# Mutating a minibinder against a DUF4440 protein

A lone phenylalanine stood out among the largely charged and polar residues of this site. It lay in a loop near the C terminus of the target, a DUF4440 domain-containing protein from Planctomycetota.

Target sequence: MTVKLKLLGIMLLLLQSWDLAAQLPTAEQQIQEASKVYEQALTQKNEPLLKSILADNFILTTASGKVLTKKDMMLNLNKEGTKYDKFESSEVKIRILNEAAIETGKVHTVGIRDVKKIAETTRYTDFWVKIQGKWLLLAEHSSFITNP

Starting binder: MRITAELNGNLLKIVIEDEENPLEIKQSADDVGTVESFLKDKFFREVIEDLAKDIGVDFEEILEEIREKLEEL

Modelled complex:
Amino acid sequence: MTVKLKLLGIMLLLLQSWDLAAQLPTAEQQIQEASKVYEQALTQKNEPLLKSILADNFILTTASGKVLTKKDMMLNLNKEGTKYDKFESSEVKIRILNEAAIETGKVHTVGIRDVKKIAETTRYTDFWVKIQGKWLLLAEHSSFITNP
Amino acid sequence: MRITAELNGNLLKIVIEDEENPLEIKQSADDVGTVESFLKDKFFREVIEDLAKDIGVDFEEILEEIREKLEEL
Repeated sequence: MTVKLKLLGIMLLLLQSWDLAAQLPTAEQQIQEASKVYEQALTQKNEPLLKSILADNFILTTASGKVLTKKDMMLNLNKEGTKYDKFESSEVKIRILNEAAIETGKVHTVGIRDVKKIAETTRYTDFWVKIQGKWLLLAEHSSFITNP
Repeated sequence: MRITAELNGNLLKIVIEDEENPLEIKQSADDVGTVESFLKDKFFREVIEDLAKDIGVDFEEILEEIREKLEEL
């Protein structure tokens, strides 16, 4: 009886741990939130926030073909005459494989770049990796929409 | 206000020049469809509505001038 009671208590604790895990956000929900944090960091010019969501070896390939590092992104965030007002994403799909994920979508971007107002439509592929329990943006590739 | 449109390869670029508030719109020509369908596009109309408010010009006037420039391409 004593051993069976201890085993039952262990099983009940394991079941409770399972229930708590089921209440946590899914990996997809975590990446959706991380994507919002990235956009908020850009629109709010929030340097600590942007630094926290980008992987140290982050790269961005822009729709114009420029390659930007994390250092470049941090410098550009505070650049006078550049401000992003809105990102509006659609057709978002998230594919998760273990601690890596691919996010694809279409984004409308409105803002000011080098003192010129812009309104651009691009497609993107974002590569997310989970490092020490946190989803970080490792790479982004953007292009202007092409193809039938 | 001056509006220009150009197609460079597959990139459509529309520039709306105002002395204080120039706007550049860039989009793939493959996504534009017809001139009429483009001028009805929700995102495009929202951008032009905001511009019209910012510079104090009639929204429909801006659309009509853009239509004229696109039809010249």

All structures and changes in binding described here were predicted, not measured. The minibinder began with no reliable placement on the target. It had 73 residues, so higher numbers always belong to the target. Each candidate was compared with the parent sequence, the best design up to that point.

## E24D and D54S

The calculation was indifferent to this pair. Shortening an acid on binder strand 3 and removing one from helix 2 left the placement unresolved, and neither mutation was kept.

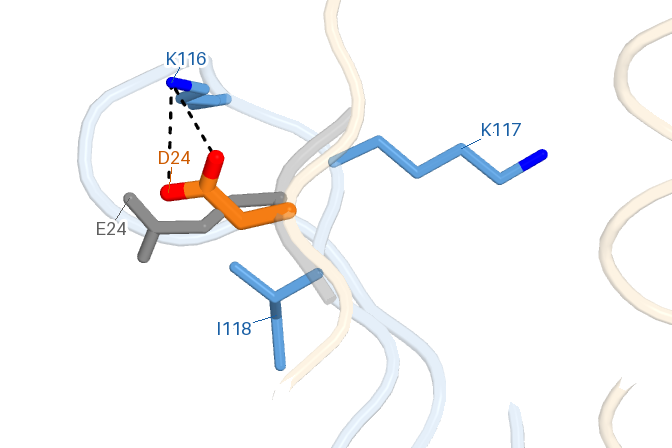
E24D near target K116, K117 and I118, with the old side chain gray, the new one orange and target residues blue. Here and below, any dashes link polar atoms that lie close in one sampled model; the discussion ignores those that don't recur across predictions.

## L23M and F43L

The modelled interface improved, and this candidate became the parent sequence. The binder now had a defined position, with M23 on strand 3 against target K117 and L43 on helix 2 against E88 and H108. Neither mutation could be credited alone.

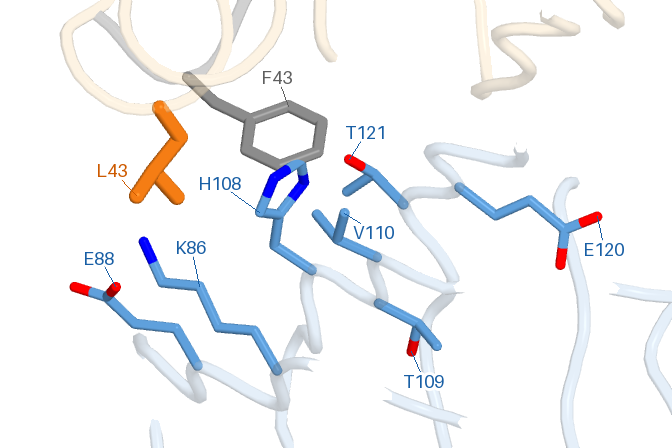
F43L with target E88, H108 and V110.

## Q27R and E46R

This candidate was strongly disfavored by the calculation and dropped. Binder Q27 had rested on T121, while E46 formed a salt bridge with K86 near the like-charged E88. The mutant could not be placed reliably, so no new contacts explained the loss.

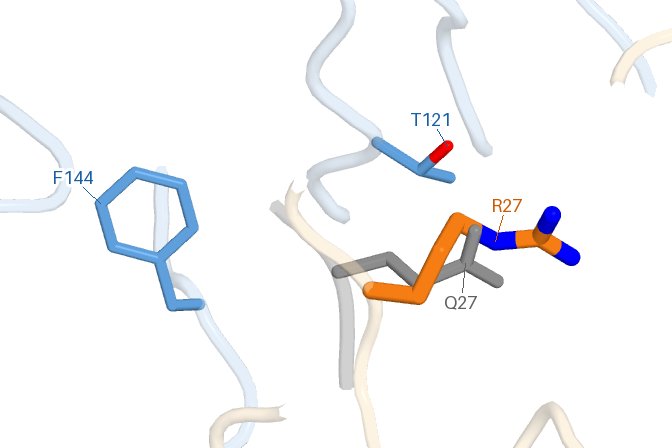
Q27R with target T121 and F144.

## L11F and D31L

The modelled interface deteriorated sharply, and the parent sequence stayed. L11 on binder strand 2 had touched the target's phenylalanine, F144, and loop residue D31 had paired with R123. Added bulk or the missing charge may have cost the binder its defined position.

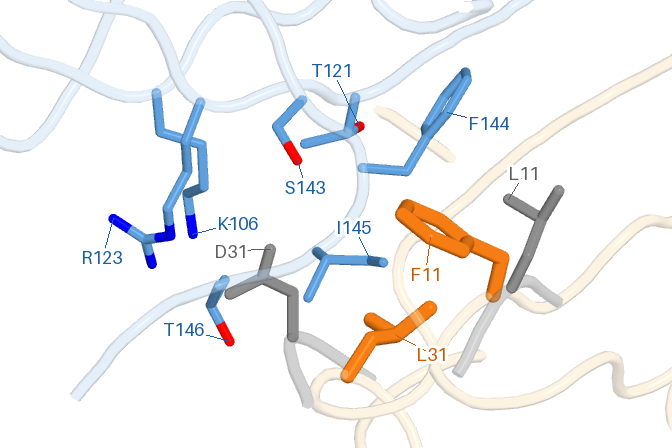
L11F and D31L laid onto the parent's pose, near target R123 and F144.

## Q27R and L43F

The calculation strongly favored this pair, and both were carried forward. Restored F43 exchanged the E88 contact for V110 and A119 while keeping H108, plausibly because a ring covers that patch better. R27 added a hydrogen bond to T121 despite the nearby positive K106.

Binder N10 and D30 also gained hydrogen bonds to I145 and N147, respectively, while N21 left K117. Both new residues had appeared in poorly placed designs, so their value seemed to depend on context.

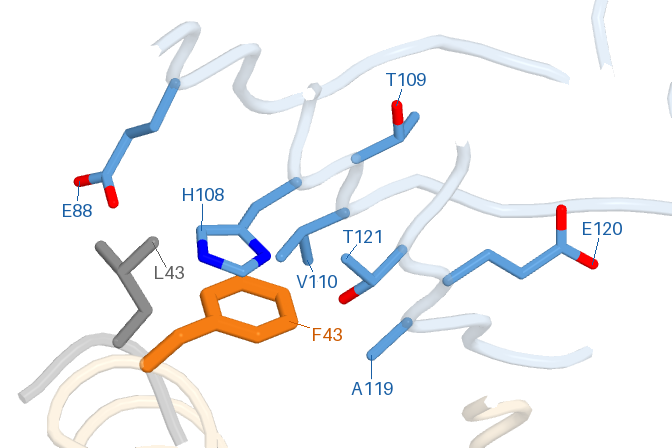
L43F with target H108, V110 and A119.

## L11I and P22G

Here the modelled interface deteriorated badly, and neither mutation survived. Binder L11 had contacted F144, and P22 had leaned on K116 while bonding to the K117 backbone. The mutant had no dependable placement; glycine may have loosened the approach to strand 3, or isoleucine may have fitted poorly.

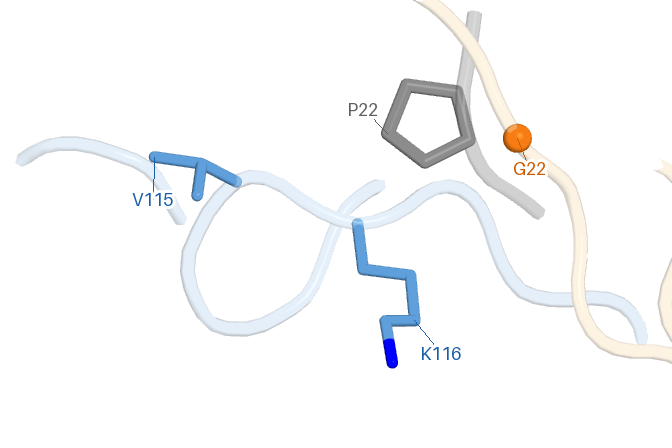
P22G beside target V115 and K116.

## D31Y and D54P

Heavily disfavored by the calculation, this candidate was set aside. It removed two salt bridges, binder D31 to K106 and D54 to K117, and its position became uncertain. Proline, lacking a backbone amide hydrogen, may also have disturbed helix 2.

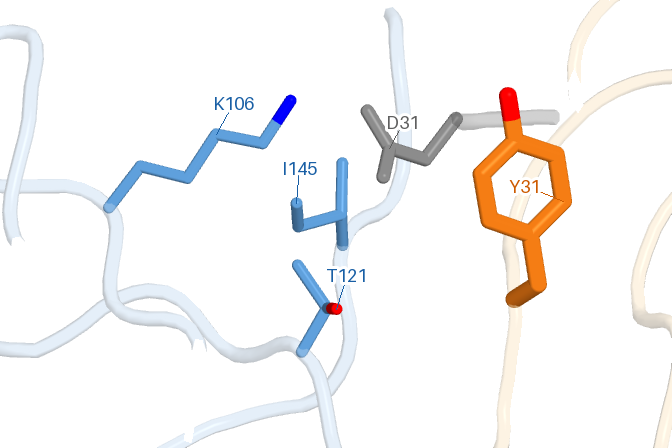
D31Y laid onto the parent's pose, with target K106, T121 and I145.

## R27N and D30Y

The modelled interface deteriorated greatly, leaving the parent sequence in place. N27 still touched T121 but made no hydrogen bond to it. Y30 reached target P148 but lost both hydrogen bonds to N147, and binder N10 lost its bond to I145. Extra packing apparently could not replace those polar links.

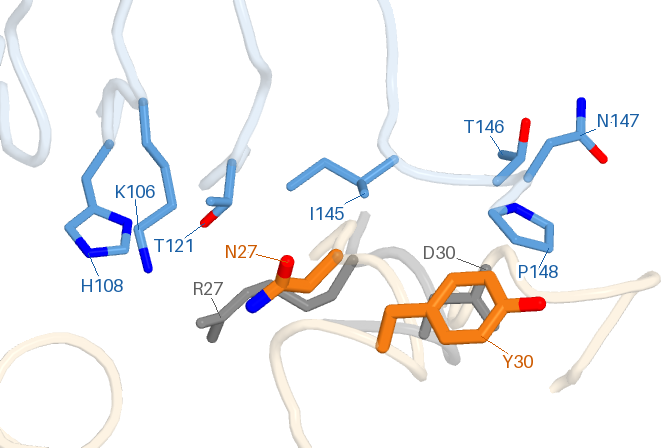
D30Y and R27N with target T121, N147 and P148.

## R27E and D31E

The calculation strongly disfavored these mutations, and both were discarded. Locally the charges looked attractive: E27 kept a hydrogen bond to T121 without repelling K106, and E31 bridged both K106 and R123. However, binder D30 lost its hold on N147, which may have outweighed those gains.

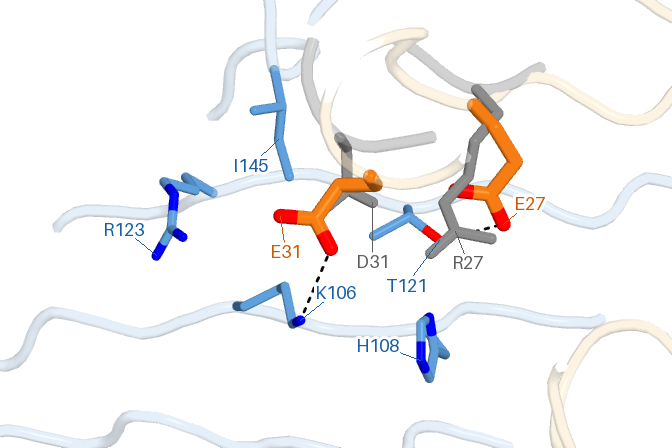
D31E and R27E with target K106, T121 and R123.

## I25Y and E46R

With this pair the modelled interface improved, giving a new parent sequence. Y25 lay against A119 as isoleucine had. R46 switched the salt bridge from target K86 to E88, leaving K86 as its like-charged neighbor, and binder K26 lost some packing against E120. The contacts did not reveal which mutation mattered.

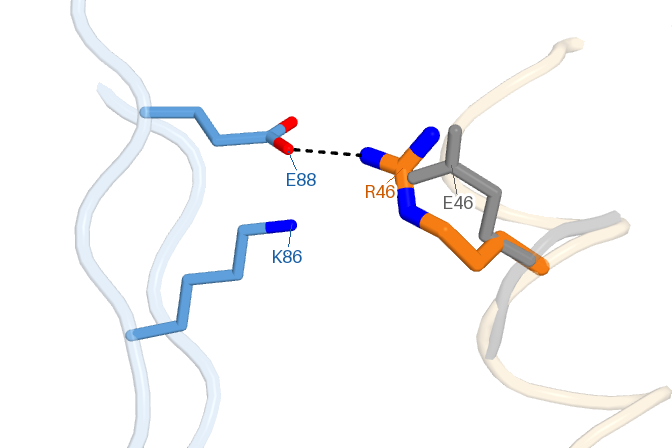
E46R with target K86 and E88.

## P22K and R46W

A large deterioration of the modelled interface ruled out this candidate. It gave up the proline against K116 and the arginine paired with E88, and no reliable placement remained. As with glycine earlier, lost rigidity at binder position 22 was a possible cause, though never isolated.

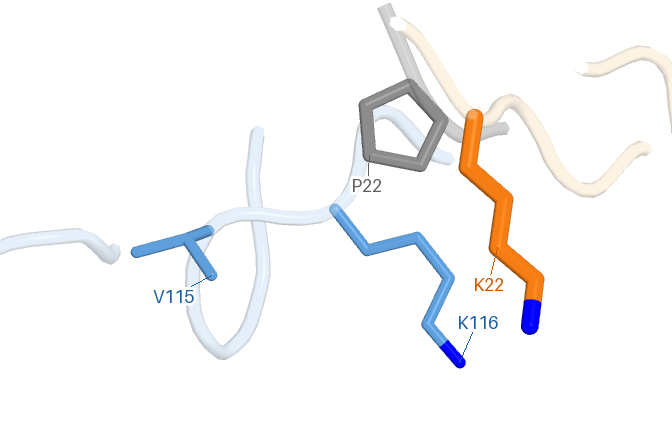
P22K beside target V115 and K116.

## F43L and D54L

This combination was strongly disfavored by the calculation and was not kept. Binder F43 had covered H108, V110 and A119, whereas D54 now only grazed K117. Losing the ring could explain the mutant's uncertain position, but an earlier L43 design had docked, so D54L or the surrounding sequence probably contributed.

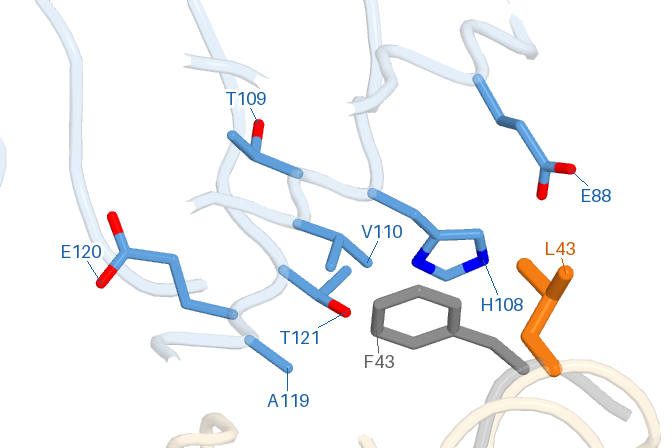
F43L laid onto the parent's pose, with target H108, V110 and A119.

## K26L and D54E

The modelled interface deteriorated steeply, and the parent sequence stood. L26 preserved the backbone bonds to A119 and T121 and the contact with F144, but lost lysine's salt bridge to E120. E54 gained a bridge to K117, while binder D30 lost its T146 contact and one bond to N147.

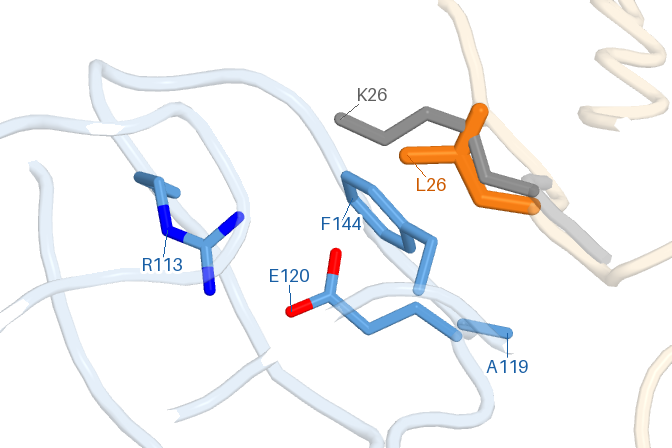
K26L with target R113, E120 and F144.

## D30E and R46K

The modelled interface held about level, so neither mutation was adopted. E30 retained both hydrogen bonds to N147. K46 found no lasting partner, suggesting that the bridge to target E88 was dispensable.

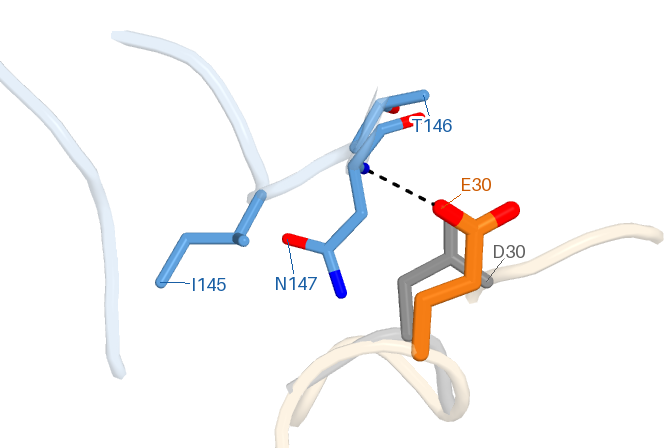
D30E with target I145, T146 and N147.

## M23L and R46Y

Neither favored nor disfavored by the calculation, this candidate did not replace the parent sequence. L23 rested on K117 as methionine had. Y46 traded the E88 bridge for packing against K86, and binder D50 picked up a bridge to K117.

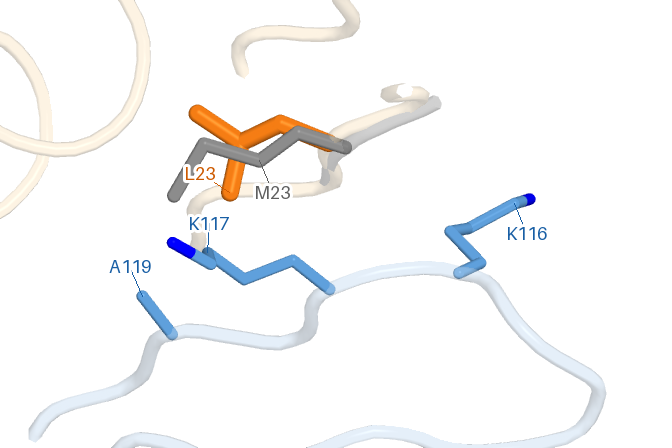
M23L with target K116, K117 and A119.

## K26M and D50Q

The calculation strongly disfavored this pair, and it was dropped. Like leucine, M26 kept the backbone bonds and F144 contact but could not form a salt bridge with E120. Binder position 50 had no persistent contact before or after, which pointed toward the lysine without proving it. Hydrogen bonds from R27 to T121 and from D30 to the N147 backbone also disappeared.

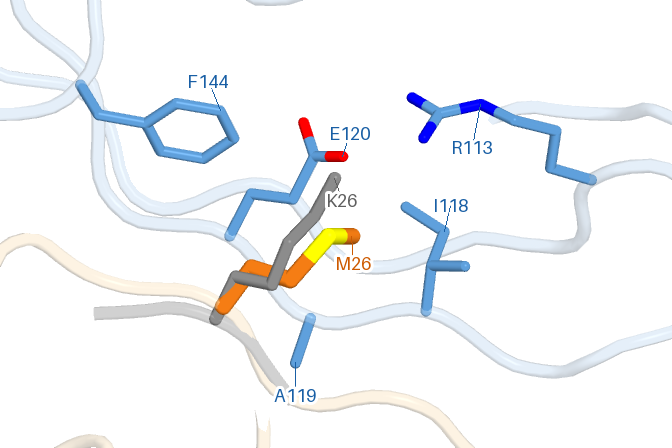
K26M with target R113, E120 and F144.

## The resulting design

The best design was the candidate that introduced I25Y and E46R. It also carried L23M and Q27R, with F43 restored, and the calculation favored it far above the start.

Final binder: MRITAELNGNLLKIVIEDEENPMEYKRSADDVGTVESFLKDKFFRRVIEDLAKDIGVDFEEILEEIREKLEEL

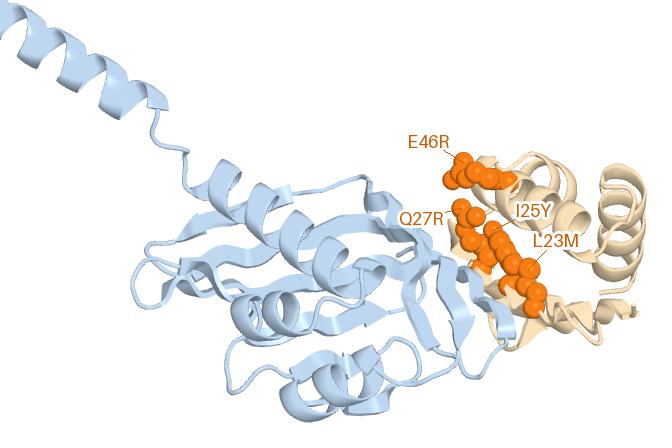
The final complex, with the target pale blue, the binder pale orange and side chains differing from the start as orange spheres.

## What this target wanted from a binder

The predictions favored a binder that paired with a target strand, through backbone hydrogen bonds from P22, E24 and K26 to target K117, A119 and T121. Around that pairing, they favored phenylalanine at 43 over H108, V110 and A119, leucine at 11 against F144, and proline at 22. Binder Y25 and V47 added packing on A119.

The preferred polar side chains were lysine at 26 for E120, arginine at 27 for T121, and aspartate at 31 for K106. Binder N10, S28 and either acid at 30 held the target loop from I145 to N147. Position 23 accepted methionine or leucine, and 46 accepted arginine, lysine or tyrosine.

Because mutations came in pairs, these individual preferences remained inferences. The predictions argued against hydrophobic replacements at 26 or 31, losing P22, putting proline in helix 2, and gaining packing or salt bridges at the expense of hydrogen bonds to the target's C-terminal loop.